User: The target is HPr, a phosphocarrier protein from Bacillota, and the binder is a 92-residue minibinder.

Target sequence: MQKLTYKVKKMVGIHARPASALAQFARMYQSDIKLYCQNRCANAKRMVEIMELSIHKDEEILFEICGEDECRVVKALQQYCHSYL

Starting binder: SESRKGLLEILLGMEDAIFERRDPERIKKFFMELAKLVKGNAKFSKRIAEILEKFLEFLRDDFPQFGDFSEEMRELIEEVLRELRERREEED

Computed backbone of the complex, before any changes:
Amino acid sequence: MQKLTYKVKKMVGIHARPASALAQFARMYQSDIKLYCQNRCANAKRMVEIMELSIHKDEEILFEICGEDECRVVKALQQYCHSYL
Amino acid sequence: SESRKGLLEILLGMEDAIFERRDPERIKKFFMELAKLVKGNAKFSKRIAEILEKFLEFLRDDFPQFGDFSEEMRELIEEVLRELRERREEED
């Protein structure tokens, strides 16, 4: 299992576009990816669950990545967060 | 409750069809089921209604690329959005 924490720079949450983009990115990988914010959990491959978290700017999020490609996923996700979140 | 699970499952099914990109008929089918629930007596929380509104706005604004259902689907989306907003006003 790999873990990644990140402090959100852009507004995320009830806005559907960032949630859709993150979910599409996550669906490219085999690993299970869970997203936490303030002790609430979402499947990062599902746009609607990400929206339910209501993530705002400056909130800390945690990804938990588990699967055969988890090491590749954590590196790719690190870049994704820096580029888009 | 039951209404929240039904609406959420329909939205998740539509989301899966969107990411496959090849099945606008499946998206339309799921949306027709969603419209039926919203126009019926189904109850849902303000939080789920908000998510539903934002998801429908996303489909309307960012999904016109599905071409062959855009005009009919857009009108249906606007009808469902209007119904959702009216139901929230009545319950508030």

What is the site like?

Model: It is mostly helical. The target's A16, M47, V48 and M51 offer nonpolar surface, among polar and charged residues that include H15, R17, S20, Q24, R27, R46 and E52. All structures and outcomes here are computed, with nothing measured in an assay. Each variant is compared with the parent sequence, meaning the best design so far.

User: What does L11K+F55L do to the starting binder?

Model: It underperforms in silico. The swaps put a charge in the binder's helix 1 and shrink an aromatic side chain in helix 3. Neither this variant nor the start is placed reliably on the target, so contacts cannot explain the difference.

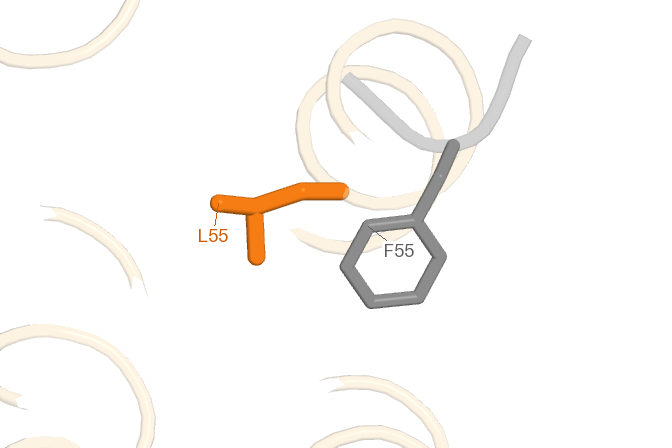
F55L, with no target residue near enough to draw; close-ups show old side chains in gray, new ones in orange and target residues in blue. Each close-up shows one of several predicted models, with close polar atoms joined by dashes; the text follows the consensus of the predictions, so the two can differ.

User: What about L8I+L12K, both in helix 1?

Model: The predicted effect is positive, and this becomes the parent sequence. The binder now has a well-defined position, with its I8 against the target's E52 and its K12 against the target's V48. Lysine may suit this spot because its carbon chain can cover valine while its charge lies near acidic residues, but either swap could be responsible.

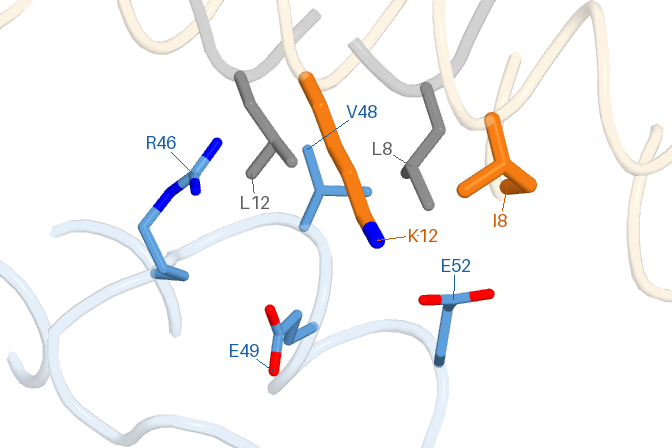
L8I+L12K with the target's R46, V48, E49 and E52.

User: And K54R+F58Y in helix 3?

Model: That pair is predicted to bind far worse. In the parent sequence, K54 only grazes the target's A16 and M51, while F58 rests on the target's A16, S20 and M47. The variant has no dependable placement. A hydroxyl on the ring or a bulkier positive group may fit this surface poorly.

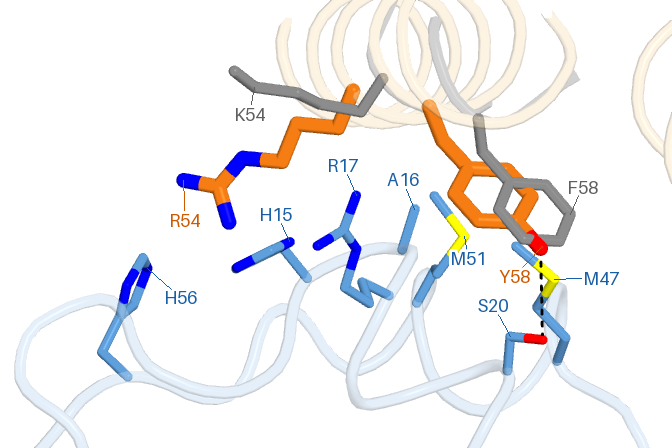
K54R+F58Y with target residues including H15, A16, S20, M47 and M51.

User: How does L7S fare?

Model: It outperforms the parent sequence in silico and is carried forward. Neither leucine nor the small, polar serine makes a lasting target contact from this helix 1 position, so the contacts leave the gain unexplained.

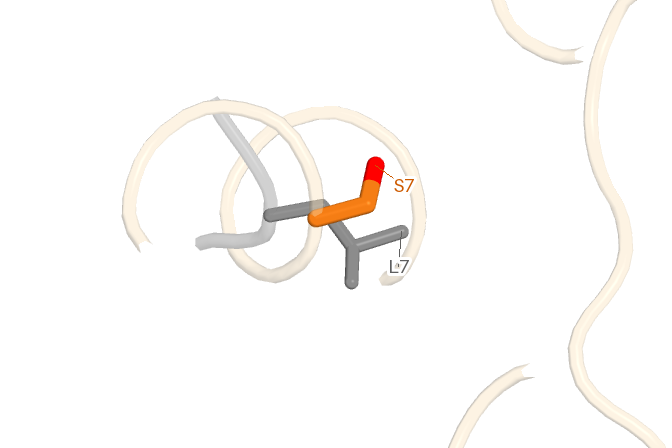
L7S, with no target residue near enough to draw.

User: What happens with E20W+K54W?

Model: These swaps are predicted to weaken binding. The binder's E20 trades a salt bridge with the target's R27 for tryptophan contacts with R27, K45 and R46. Its W54 lies against the target's S20 and M47, hydrogen bonding to S20. The binder shifts, and its E15 loses salt bridges to the target's R27 and R46. The added ring contacts apparently do not make up for that disruption.

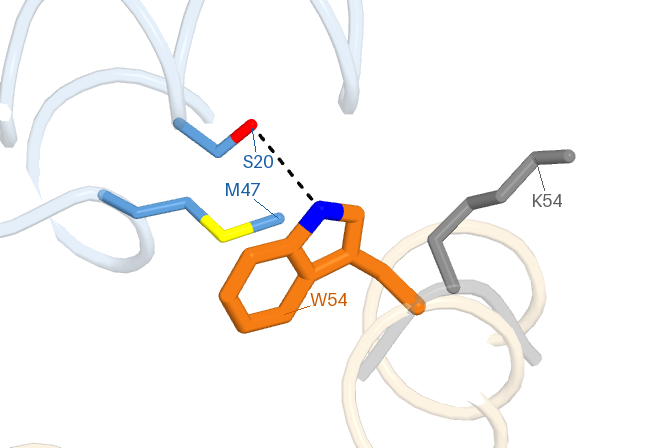
K54W with the target's S20 and M47.

User: What does K12R+E20A do?

Model: It is predicted to bind worse. The binder's R12 does what K12 does in the parent sequence, touching the target's V48 and forming a salt bridge with E52. Alanine, however, gives up the binder's salt bridge to the target's R27. That loss may contribute, though neither swap is seen alone, and new contacts appear from the binder's F19 to the target's R27 and from its E50 to the target's I14.

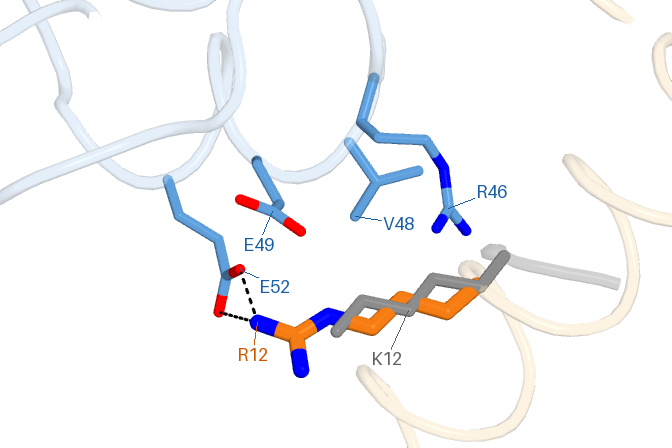
K12R with the target's R46, V48, E49 and E52.

User: How about E71K in helix 4?

Model: The predicted effect is about neutral, and the parent sequence stays. This charge reversal is at a position with no persistent target contact before or after. Elsewhere, the binder's F19 gains contact with the target's R27, while its I51 loses contact with the target's E52.

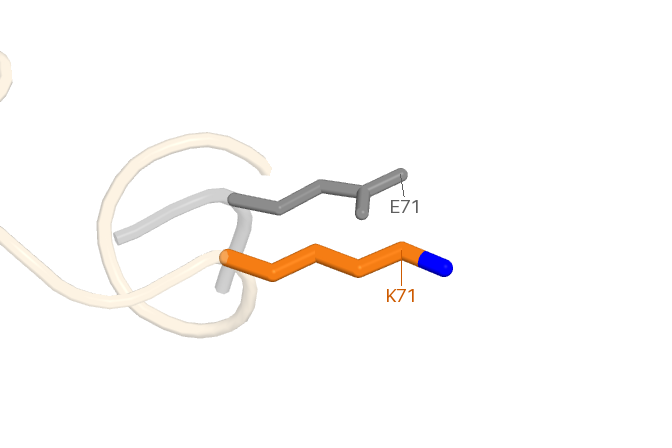
E71K, with no target residue near enough to draw.

User: And E15D in helix 1?

Model: It is predicted to weaken binding greatly. The binder's E15 forms salt bridges with the target's R27 and R46, nestles against R46, M47 and V48, and hydrogen bonds to the backbone of M47 and V48. With aspartate, the binder has no reliable placement. The charge is the same but the side chain is a carbon shorter, which suggests that reach matters here.

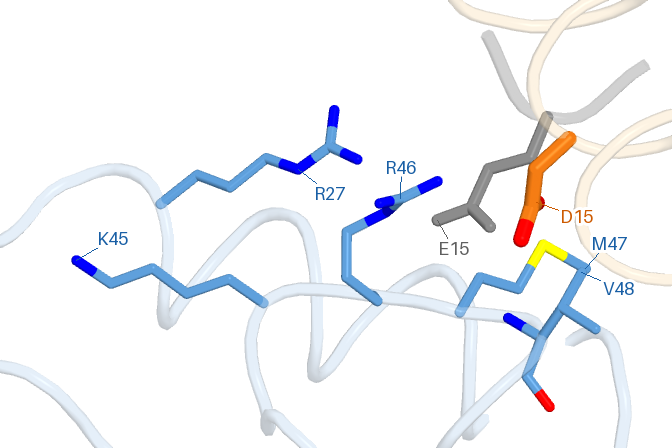
E15D with the target's R27, K45, R46, M47 and V48.

User: What about E15M+D16N?

Model: The predicted effect is strongly negative, and the binder's position becomes uncertain. Methionine has length but lacks the carboxylate behind E15's salt bridges and backbone hydrogen bonds. Asparagine removes the charge that pairs the binder's D16 with the target's R46. Losing both acids beside a basic patch is a plausible cause.

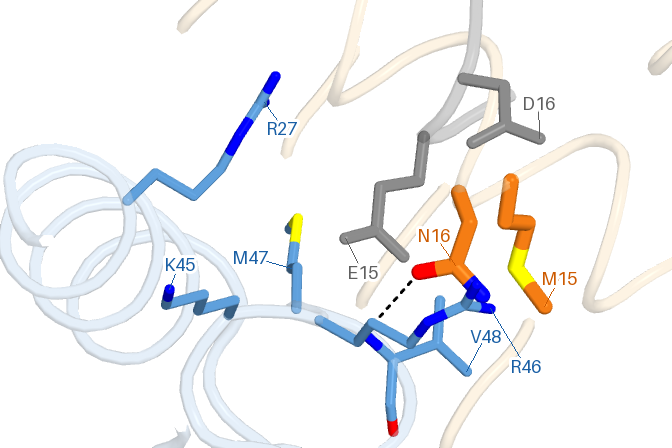
E15M+D16N with the target's R27, K45, R46, M47 and V48.

User: How does E50M+F55I do in helix 3?

Model: It underperforms by a wide margin in silico, with no trustworthy docking. The binder's E50 has no regular target contact in the parent sequence, whereas its F55 covers the target's M47, V48 and M51. A smaller, branched isoleucine probably fills that nonpolar patch less well, although E50M may contribute too.

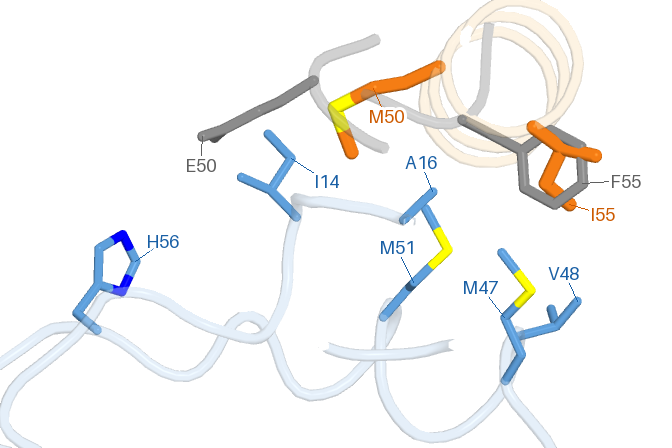
E50M+F55I with target residues including M47, V48 and M51.

User: What is the effect of M32Q+E50R?

Model: The variant is predicted to bind worse. Neither the binder's position 32 in helix 2 nor its position 50 in helix 3 holds a contact with the target, before or after, so the contacts offer no explanation.

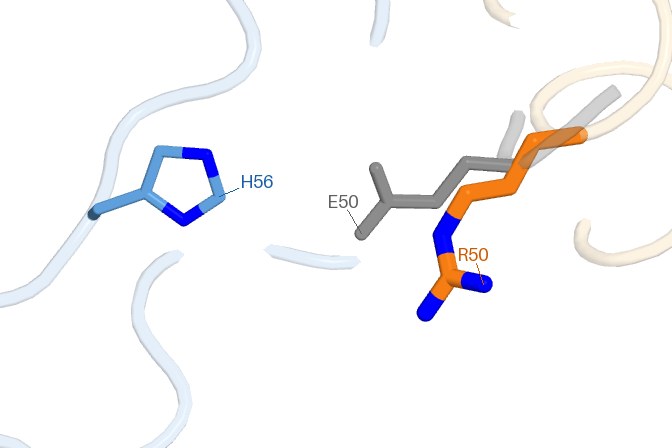
E50R with the target's H56.

User: And E15H+K54Y?

Model: Together they are predicted to weaken binding sharply, and no clear binding position emerges. Histidine cannot supply the negative charge that the binder's E15 presents to the target's R27 and R46. Tyrosine adds a large ring where the binder's K54 just brushes the target's H15, A16 and M51. The loss of E15 could be enough, but the two effects are not separated.

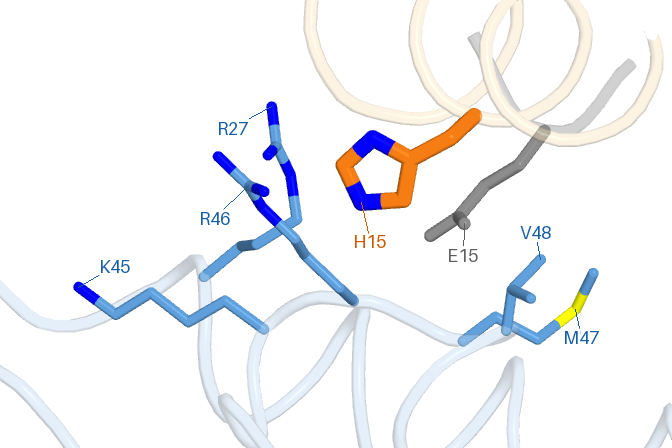
E15H with the target's R27, K45, R46, M47 and V48.

User: What happens with L11M+E15D?

Model: It underperforms heavily in silico. The binder's M11 touches the target's V48 as leucine does. Its D15 still meets the target's R46, M47 and V48 and keeps the backbone hydrogen bonds, but the salt bridges to R27 and R46 are gone, as is the one from the binder's E20 to R27. This suggests that the shorter acid can reach the backbone but cannot engage the arginines as well.

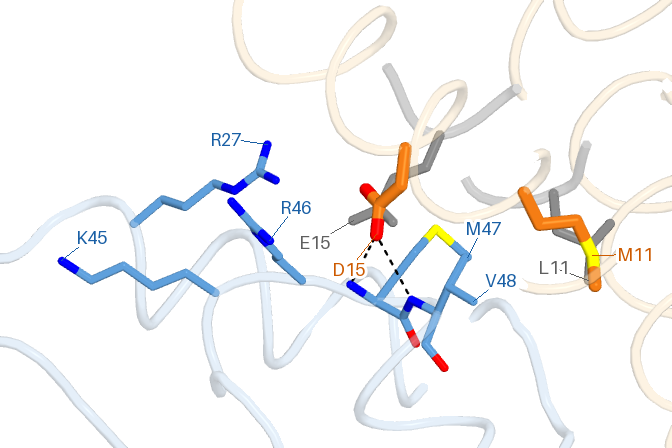
L11M+E15D with the target's R27, K45, R46, M47 and V48.

User: How about I51S+K54R?

Model: This variant is predicted to bind much worse and cannot be placed with confidence. Serine removes most of the nonpolar bulk that the binder's I51 sets against the target's M51 and E52. Arginine enlarges the positive side chain beside the target's H15, A16 and M51. Either could be at fault.

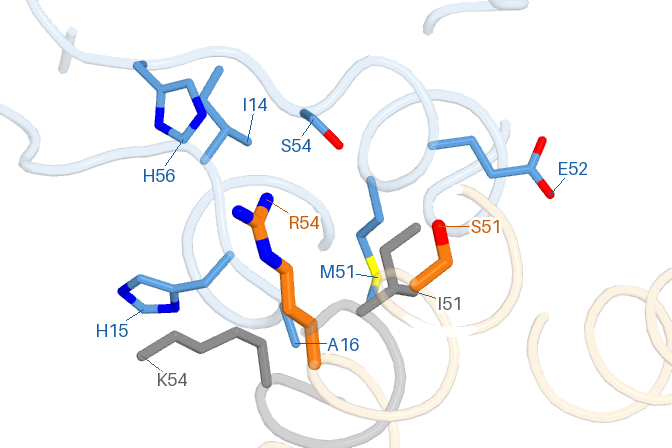
I51S+K54R with target residues including H15, A16, M51 and E52.

User: What does R26G+K54D do?

Model: It is predicted to strengthen binding and becomes the parent sequence. The binder's position 26, in helix 2, has no stable target contact either way. Where lysine only skims the target's H15, A16 and M51, the binder's D54 sits against them and hydrogen bonds to H15 and the backbone of A16. A short acid seems well suited to accepting those bonds, though a contribution from R26G cannot be excluded.

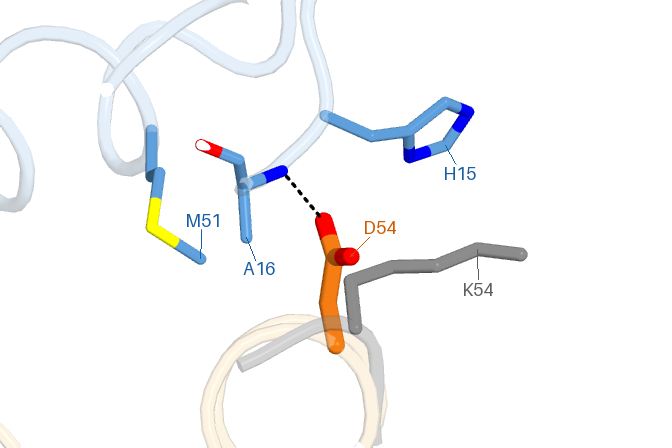
K54D with the target's H15, A16 and M51.

User: And F19W+E20V in helix 1?

Model: It is predicted to bind about as well as the parent sequence, which is retained. The binder's W19 keeps phenylalanine's contacts with the target's Q24 and M47 and adds S20. Its V20 only grazes the target's R27, without glutamate's salt bridge. Either the larger ring offsets that loss or the salt bridge matters little here.

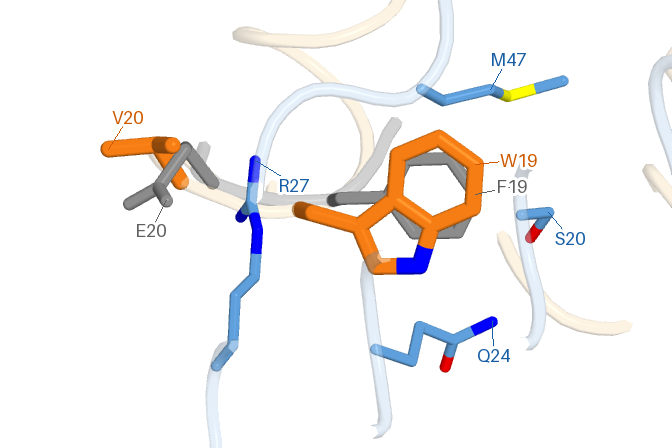
F19W+E20V with the target's S20, Q24, R27 and M47.

User: What about F19L+D54R?

Model: The predicted effect is strongly negative, with the docking left uncertain. Leucine removes the ring that the binder's F19 lays on the target's Q24 and M47. Arginine replaces the compact acid that hydrogen bonds to the target's H15 and A16 with a long hydrogen-bond donor. Every variant with R54 fares very poorly, though each also carries another swap.

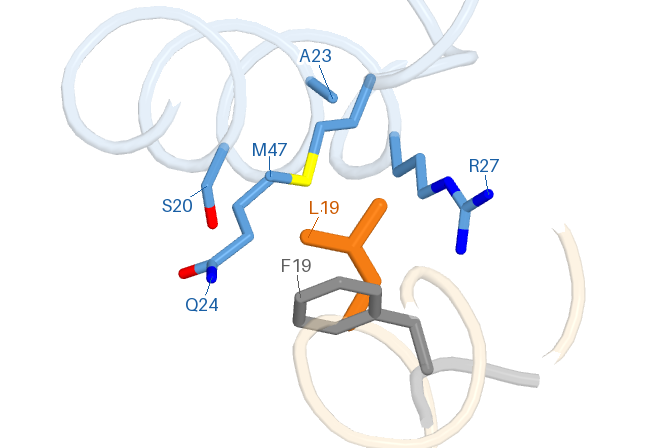
F19L with the target's S20, A23, Q24, R27 and M47.

User: How does E15W+F58W fare?

Model: It is predicted to bind far worse. The binder's W15 touches the target's A23, R46 and M47 and hydrogen bonds to the backbone of K45, but loses glutamate's salt bridge with R46 and its bonds to the M47 and V48 backbone. The binder's W58 keeps the target's A16, S20 and M47, gains a hydrogen bond to S20 and loses R17. The binder's F19 also comes off the target's M47. Bulky rings appear to be a poor trade for the glutamate's polar bonds.

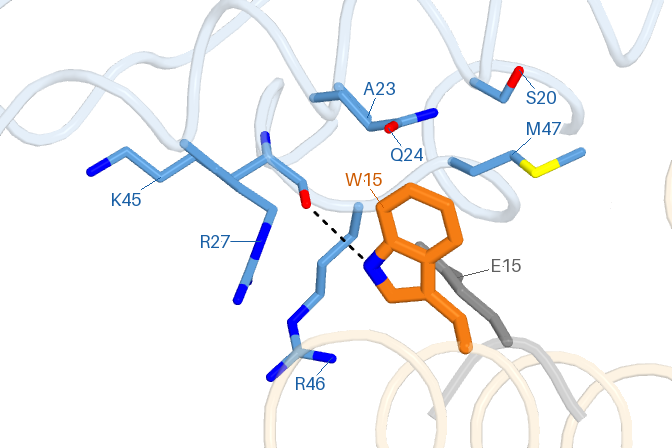
E15W with target residues including A23, K45, R46 and M47.

User: Which design comes out best overall?

Model: The one carrying L7S+L8I+L12K+R26G+K54D. It is predicted to bind far better than the start and has a confidently modelled interface.

Final binder: SESRKGSIEILKGMEDAIFERRDPEGIKKFFMELAKLVKGNAKFSKRIAEILEDFLEFLRDDFPQFGDFSEEMRELIEEVLRELRERREEED

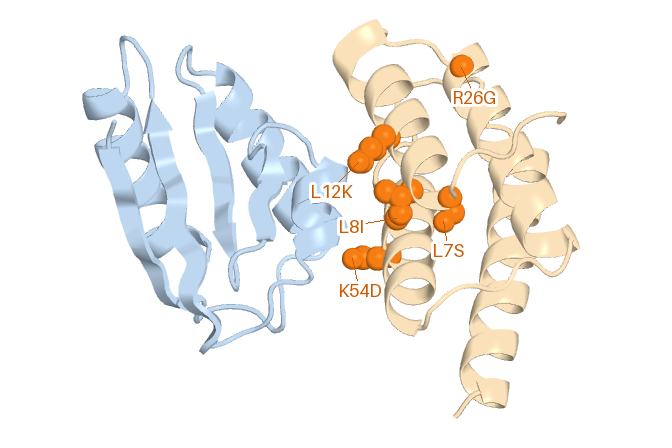
The final complex, with the target in pale blue, the binder in pale orange and side chains that differ from the start as orange spheres.

User: So what does this target want from a binder?

Model: The predictions favor nonpolar cover for the target's M47, V48 and M51, with well-placed polar groups around it. In the binder's helix 1, the clearest preference is glutamate at 15, which reaches both the target's R46 and the backbone of M47 and V48. The binder's I8, L11 and K12 line the target's V48 and E52, with K12 adding a salt bridge. An aromatic ring at binder position 19 covers the target's Q24 and M47. The binder's E20 pairs with the target's R27, but can be valine when 19 is tryptophan.

In the binder's helix 3, the predictions favor I51, F55 and F58 on the nonpolar surface, and a short acid at 54 facing the target's H15 and A16. The binder's D62 pairs with the target's R17, and its R47 bonds to the backbone of the target's E52, though neither is varied.

The predictions disfavor shortening or neutralizing the binder's E15. On weaker evidence, because the swaps come in pairs, they also argue against arginine or large rings at binder position 54, smaller side chains at 19, 51 and 55, and tyrosine or tryptophan at 58.